# Shaping a Minibinder Against an ArsR-Family Regulator

The starting design is a 64-residue, three-helix minibinder set against a bacterial DNA-binding transcriptional regulator of the ArsR family. Every structure and binding verdict here comes from computation, not experiment.

Target: MPRSGKTASPDQVPTLLDDVFPALANPVRRRILQLLLQGPQSVNALAAHFDMARPSVSEHLKVLRDSGLVTERKVGRERHYSLCQEPLREISDWLHPYEAYWRERLRLLHDTVLEEQEADEQGR

Starting binder: MTKEQLRFIIILALAAIASGELSKEDRIELIEAIIELMDLMEEDSDYESEEHQELAERILKIIQ

Folding the sequences together gives this model.
Amino acid sequence: MPRSGKTASPDQVPTLLDDVFPALANPVRRRILQLLLQGPQSVNALAAHFDMARPSVSEHLKVLRDSGLVTERKVGRERHYSLCQEPLREISDWLHPYEAYWRERLRLLHDTVLEEQEADEQGR
Amino acid sequence: MTKEQLRFIIILALAAIASGELSKEDRIELIEAIIELMDLMEEDSDYESEEHQELAERILKIIQ
Repeated sequence: MPRSGKTASPDQVPTLLDDVFPALANPVRRRILQLLLQGPQSVNALAAHFDMARPSVSEHLKVLRDSGLVTERKVGRERHYSLCQEPLREISDWLHPYEAYWRERLRLLHDTVLEEQEADEQGR
Repeated sequence: MTKEQLRFIIILALAAIASGELSKEDRIELIEAIIELMDLMEEDSDYESEEHQELAERILKIIQ
């Protein structure tokens, strides 16, 4: 038999999308990305938006950098972060073929959740 | 915002829904906003219009 069951590929080379989705699971990291949509920002500027220690924000930025979503550039003694444009394009290309699927799934979910909410309010 | 940025915002919103952190009411509002943005993007290719930007900002406000 072919070796399909025991093929432990020596490594799985992560795709950008395999790295991106885990990085997006955390709300702090999603908020950092939202802020960077407005343009490059220093660590200090980003940290001002959060009620957490600056080293914690820096740890999130490291995860985002390692996932390929942001780049850093040293300006003086500070690091400035920007969204990487190529990952945005790759994410867009990944999403585009599934947009009709997601639209339909979201409509079904919306109707189901709304029906449940209305029934609850009526005491049923 | 560009087309790619609008799609990225949709991905952020889908991730927020999947994480389970949103209240039922925020989820309903978010799903409505995502569908409106997707419909607008299909109907109107001027992705940098104020209408596109306002929907994108509405989504971002819900998930921040």

Binder helix 1 lies across a hydrophobic target surface that includes Leu33, Ile91 and Leu95. Helix 2 follows the target from Glu99 to Asp120, and helix 3 rests against target Gln34. Below, mutated residues belong to the binder and their contact partners to the target. Each mutant is built on, and compared with, the best design so far: the baseline.

## I17G and I28K

Ile17 in helix 1 grazes Leu106, while Ile28 in helix 2 meets Val113. What happens with glycine and lysine in their places?

The pair is predicted to be deleterious. Gly17 has no stable partner, and Lys28 leans on Leu114. Lost hydrophobic surface or a floppier helix could be responsible.

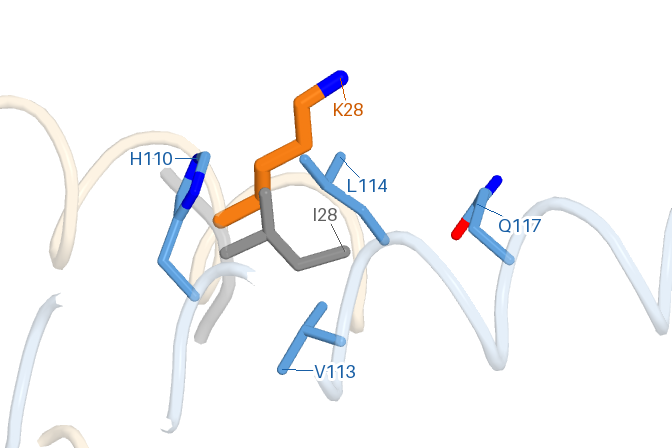
I28K, old side chain gray and new orange, with target His110, Val113, Leu114 and Gln117 in blue. These views use one predicted model apiece and draw its polar contacts as dashes; the discussion ignores those that don't recur across predictions.

## A16E and I35R

Ala16 in helix 1 brushes Arg30, and Ile35 in helix 2 lies against Leu106 and Arg107. How do charges fare here?

This mutant is expected to be a far weaker binder. Glu16 forms a salt bridge with Arg30 and Arg35 adds a hydrogen bond to His110, but helix 1 loses contacts with Trp94 and Leu95. The polar gains apparently cannot repay the disturbed packing.

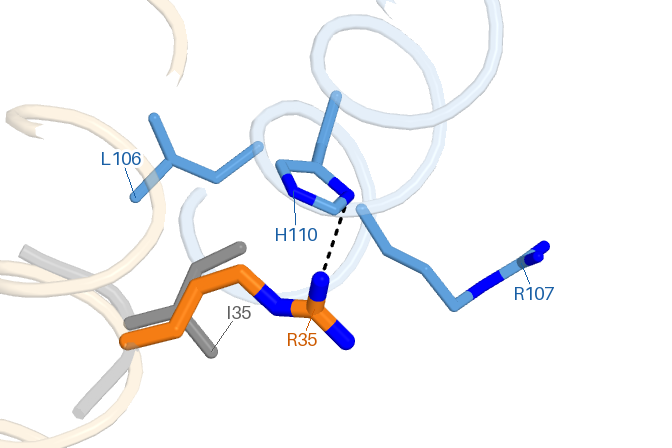
I35R beside target Leu106, Arg107 and His110.

## I11F

Ile11 in helix 1 nestles among Ile91, Trp94 and Leu95. Does phenylalanine suit this patch?

The mutation is predicted to be damaging. The ring reaches Leu17, Val20, Phe21 and Leu24 but leaves Leu95, while binder Phe8 loses Leu69 and binder Leu12 loses Arg30. Its bulk may displace its neighbours.

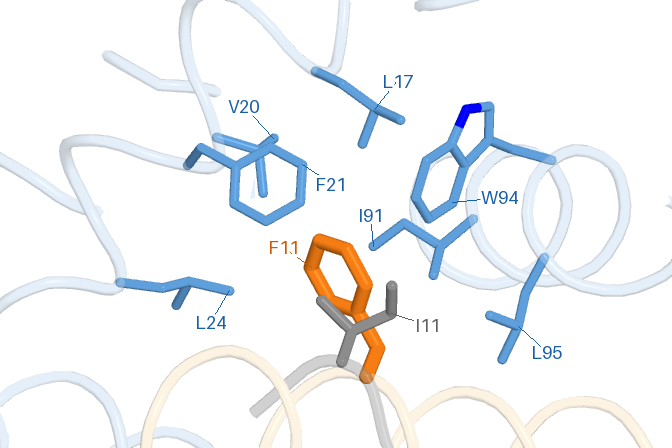
I11F among target Phe21, Leu24, Ile91, Trp94 and Leu95.

## E21Y and K24I

Glu21 in the loop forms a salt bridge with Arg30, as Lys24 in helix 2 does with Asp120. What if they become tyrosine and isoleucine?

The prediction is severely deleterious, and the binder cannot be placed reliably. The charge pairs may help position it, though their roles are not separated.

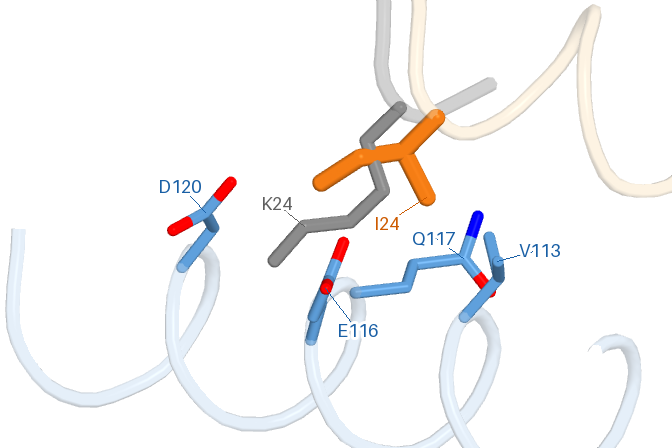
K24I with target Val113, Gln117 and Asp120.

## R7D and L14M

In helix 1, Arg7 hydrogen-bonds to Ser92 and His96 and pairs with Glu99, while Leu14 touches Trp102 and Leu106. What follows from aspartate and methionine?

The pair is predicted to be beneficial and becomes the baseline. Asp7 keeps the Ser92 bond, binder Lys3 gains one, and Met14 retains Trp102. Since Asp7 sits near the like-charged Glu99, the contacts do not readily explain the gain.

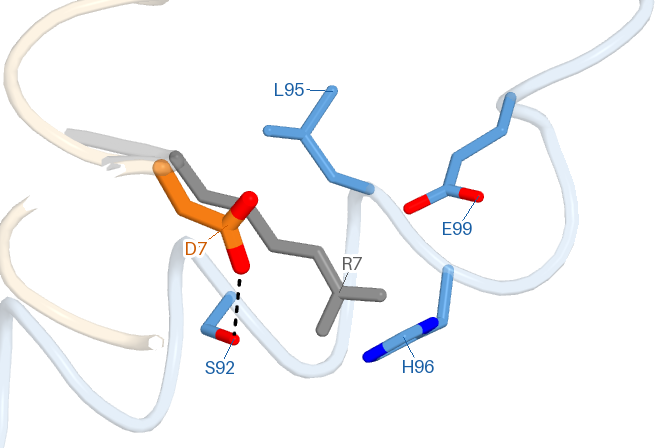
R7D beside target Ser92, Leu95, His96 and Glu99.

## A16G and E32D

Ala16 skims Arg30, and Glu32 in helix 2 both rests on and hydrogen-bonds to His110. What does shortening each do?

A weaker binder is expected. Asp32 keeps only the hydrogen bond, and helix 1 loses contacts with Phe21 and Leu24, perhaps because glycine loosens it.

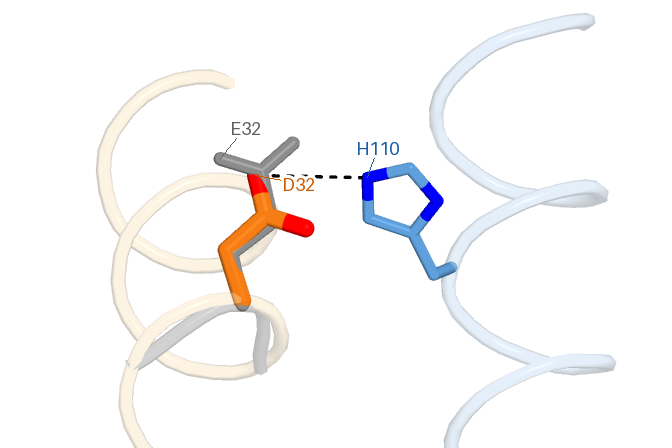
E32D next to target His110.

## D7E and L12Y

Asp7 bonds to Ser92, while Leu12, further along helix 1, meets Arg30 and Leu33. How do the larger glutamate and tyrosine fare?

Together they are predicted to be highly damaging, leaving no trustworthy model of the complex. Crowding by tyrosine is plausible, but neither mutation is isolated.

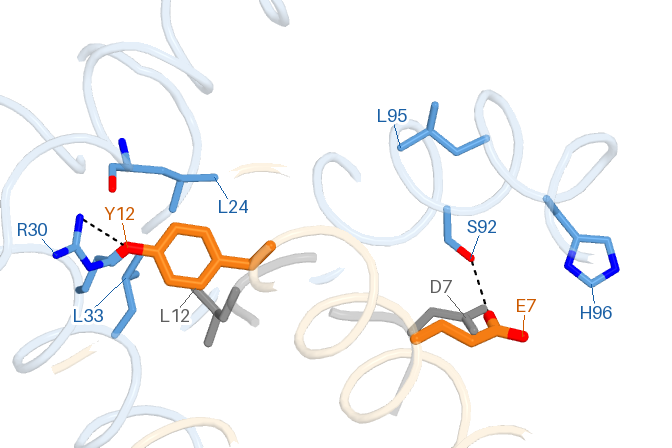
D7E and L12Y with target Arg30, Leu33, Ser92 and Leu95.

## L60Y

Leu60 in helix 3 lies against Gln34 and shares a backbone hydrogen bond with it. What does tyrosine bring?

The swap is predicted to be deleterious. Tyr60 still touches Gln34, but the hydrogen bond disappears, possibly because the ring alters how helix 3 sits.

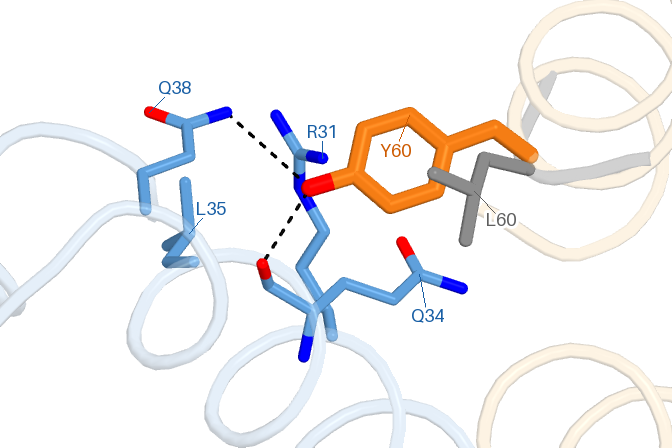
L60Y near target Arg31, Gln34, Leu35 and Gln38.

## I11L and I31W

Ile11 now touches Phe21, Ile91 and Leu95, and Ile31 in helix 2 meets Leu106, Leu109 and His110. Do leucine and tryptophan fit?

The mutant is expected to bind more weakly. Leu11 trades Leu95 for Leu24, Trp31 loses His110, and binder Ile34 leaves Leu106. Shape seems to matter as well as hydrophobicity.

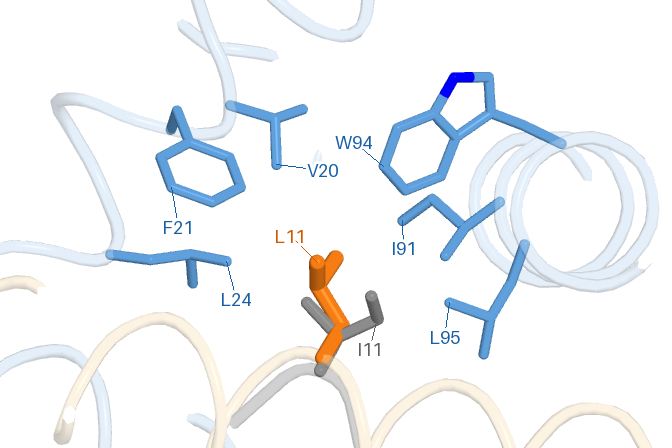
I11L among target Phe21, Leu24, Ile91 and Leu95.

## K3G and D39A

Lys3 in helix 1 hydrogen-bonds to Ser92 and His96, and Asp39 in helix 2 pairs with Arg103. What if both are cut back?

The change is predicted to be neutral, so the baseline stays. Gly3 makes no lasting contact, and Ala39 hardly reaches Arg103. Competition from water may make the lost bonds worth little.

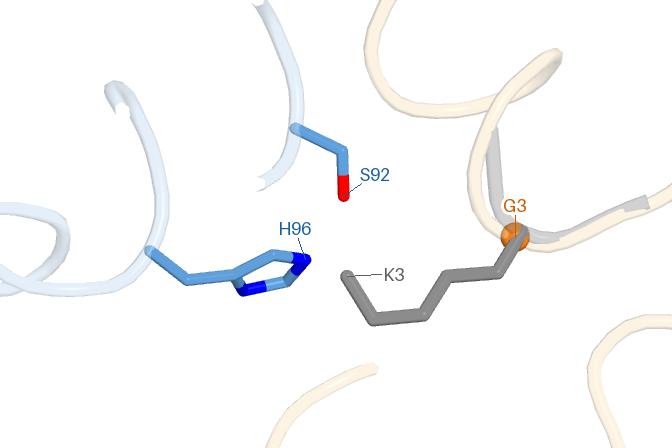
K3G with target Ser92 and His96.

## S19I

Ser19, late in helix 1, hydrogen-bonds to Arg30. How does isoleucine compare?

A much weaker binder is predicted. Ile19 touches Ala25 instead, and its side chain cannot hydrogen-bond. This suggests that a small polar residue suits the spot beside the arginine.

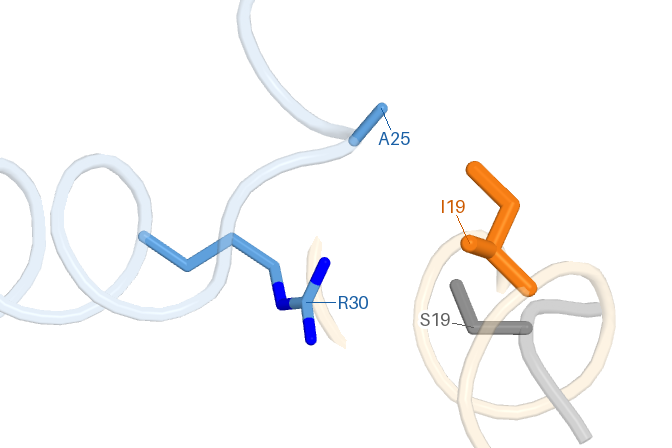
S19I beside target Ala25 and Arg30.

## D7H and D39E

Asp7 bonds to Ser92 near Glu99, and Asp39 pairs with Arg103. What do histidine and glutamate change?

They are predicted to be advantageous, and both join the baseline. His7 hydrogen-bonds to Ser92 and Glu99, while Glu39 pairs with Arg107. Replacing repulsion with a hydrogen bond plausibly helps, though either mutation could contribute.

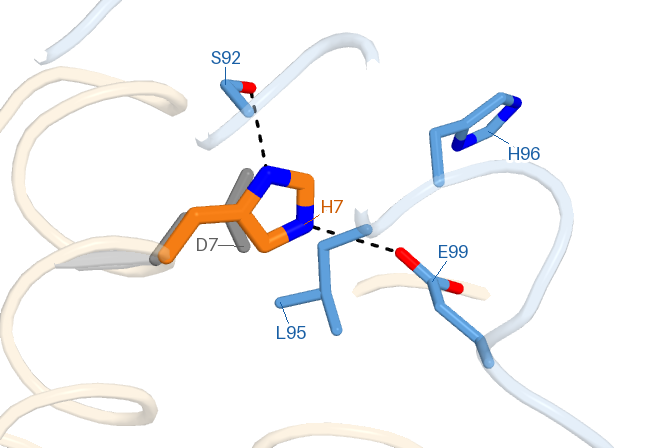
D7H with target Ser92, Leu95, His96 and Glu99.

## E4W

Glu4, early in helix 1, rests on Leu88 and Ser92. What happens with tryptophan?

The predicted effect is damaging. Trp4 touches Gln85, Leu88 and Arg89, but binder Phe8 shifts from Leu69 and Ile91 to Leu83, and binder Ile10 loses Leu95. Gains at the edge appear to cost central packing.

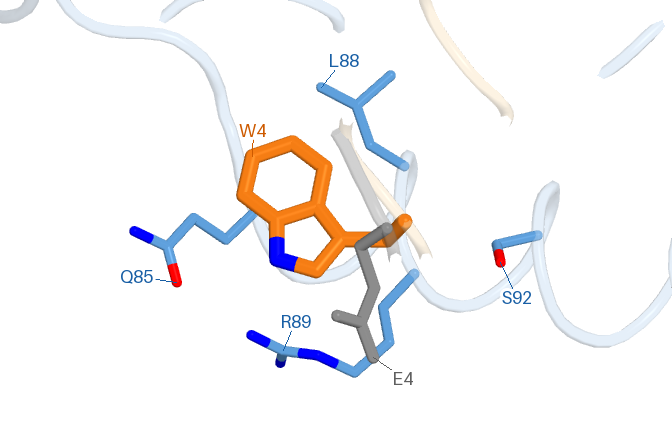
E4W against target Gln85, Leu88, Arg89 and Ser92.

## E32S

Glu32 lies against His110 and bonds to it. Can serine stand in?

It is predicted to be tolerated, without displacing the baseline. Ser32 keeps the hydrogen bond, suggesting that glutamate's charge and extra packing add little.

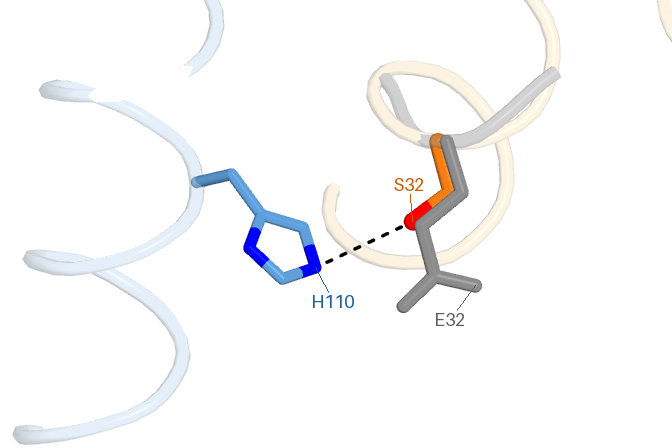
E32S beside target His110.

## H7T and M14W

His7 bonds to Ser92 and Glu99, and Met14 touches Trp102. Where do threonine and tryptophan lead?

They are expected to give a weaker binder. Thr7 bonds to His96 instead, and Trp14 adds Leu95, while binder Ile10 and Ile34 lose their contacts with Leu95 and Leu106. The large ring may crowd the interface.

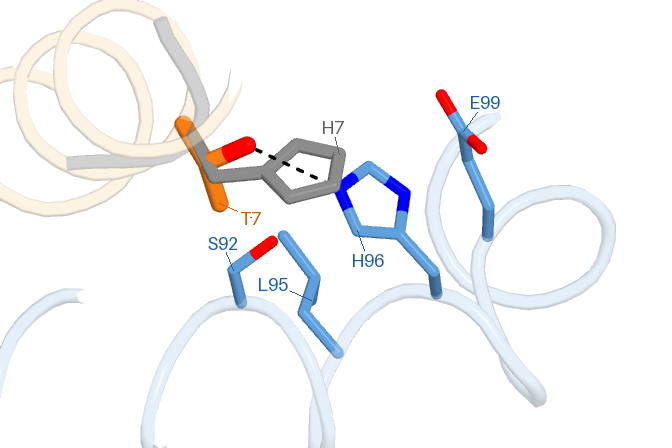
H7T near target Ser92, Leu95, His96 and Glu99.

## A15F

Ala15 in helix 1 touches Leu24. Is there room for phenylalanine?

The mutation is predicted to be beneficial and enters the baseline. Phe15 spans Phe21, Leu24 and Arg30, although binder Ile11 gives up Phe21 and binder Leu12 gives up Leu33. The ring probably covers hydrophobic surface that alanine leaves open.

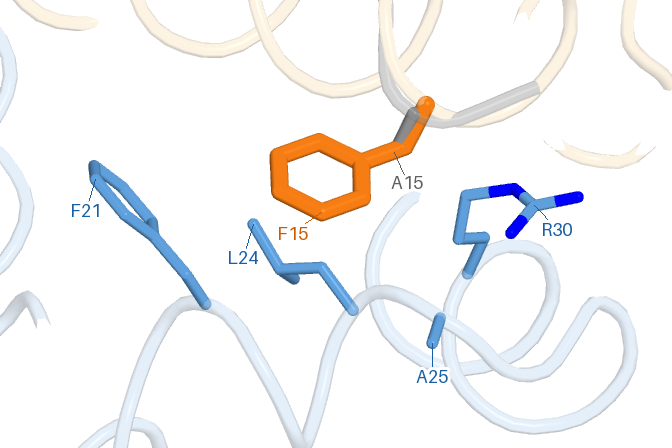
A15F among target Phe21, Leu24, Ala25 and Arg30.

## I17L and I31S

Ile17 lightly contacts Leu106 and Leu109, while Ile31 sits against both and His110. What comes of leucine and serine?

The predicted result is neutral, and neither is kept. Ser31 retains only His110, but Leu17 settles onto Leu109 and binder Ile28 gains His110 and Gln117, which may compensate.

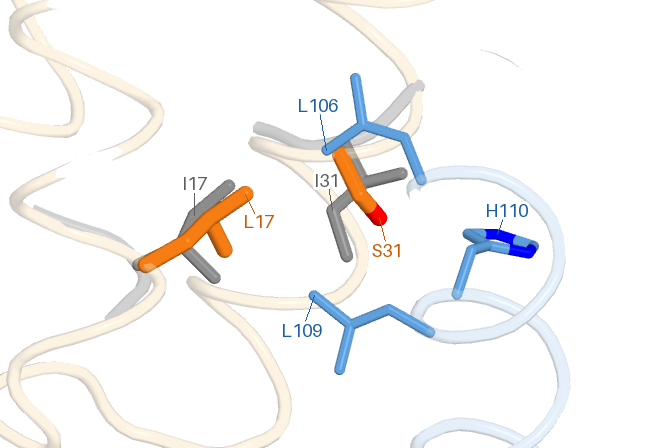
I31S and I17L with target Leu106, Leu109 and His110.

## K3H and Q5I

Lys3 now only grazes Ser92 and His96, and nearby Gln5 meets Leu37. Do histidine and isoleucine make a difference?

Binding is expected to stay about the same, so the baseline holds. His3 skims Ser92 and Ile5 keeps Leu37, suggesting that they largely repeat their predecessors' roles.

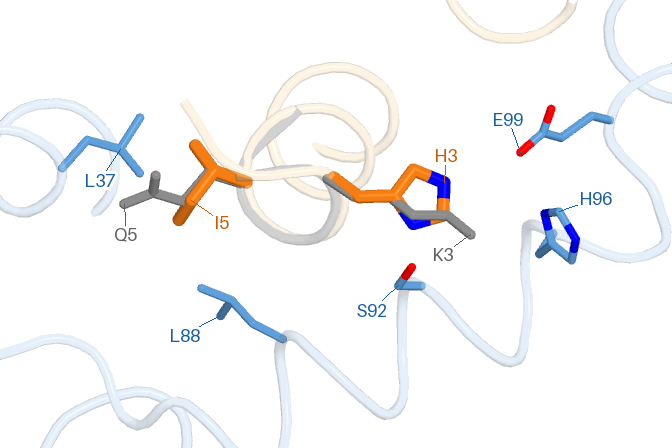
Q5I and K3H with target Leu37, Ser92 and His96.

## H7T and E32A

His7 hydrogen-bonds to Ser92 and Glu99, and Glu32 to His110. What if threonine and alanine replace them?

The pair is predicted to be tolerated, though it is not carried forward. Those bonds vanish, while Thr7 still rests on Ser92 and Leu95. The bonds may be dispensable, or offset as binder Phe8 gains Leu24 and binder Ile28 gains Gln117.

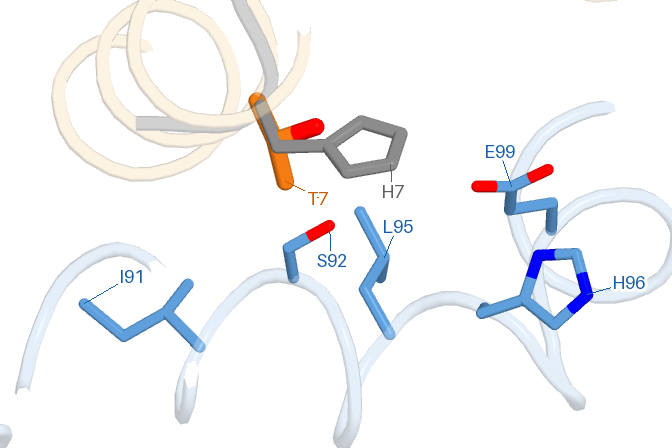
H7T beside target Ile91, Ser92, Leu95 and Glu99.

## What this target wants

The best design carries R7H, L14M, A15F and D39E relative to the start, and is expected to be a far stronger binder, with a confidently modelled interface.

Final binder: MTKEQLHFIIILAMFAIASGELSKEDRIELIEAIIELMELMEEDSDYESEEHQELAERILKIIQ

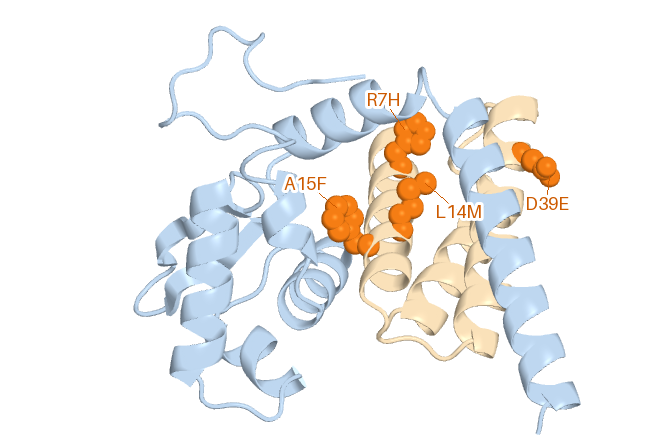
The final complex, with the target pale blue, the binder pale orange and side chains that differ from the start as orange spheres.

The predictions favor a fitted hydrophobic face on binder helix 1: Phe8 and Ile11 around target Ile91, Met14 against target Trp102, and Phe15 over target Phe21 and Leu24. Only Phe15 has its predicted benefit isolated. On helix 2, they favor keeping Ile28, Ile34 and Ile35 along the target stretch from Leu106 to Leu114.

Around that core, they favor a small polar residue at binder position 19 and retaining Glu21 and Lys24 opposite target Arg30 and Asp120. Histidine at 7 and glutamate at 39 do well together, yet binder positions 3, 5, 7, 32 and 39 all accept alternatives in some combinations.

They disfavor aromatic replacements at binder positions 4, 11 and 60. With less certainty, because the mutations come in pairs, they also discourage bulky rings at 12, 14 and 31, glycine at 16 or 17, and positive charges at 28 or 35. New contacts alone do not ensure stronger predicted binding, so check what the neighbouring residues lose.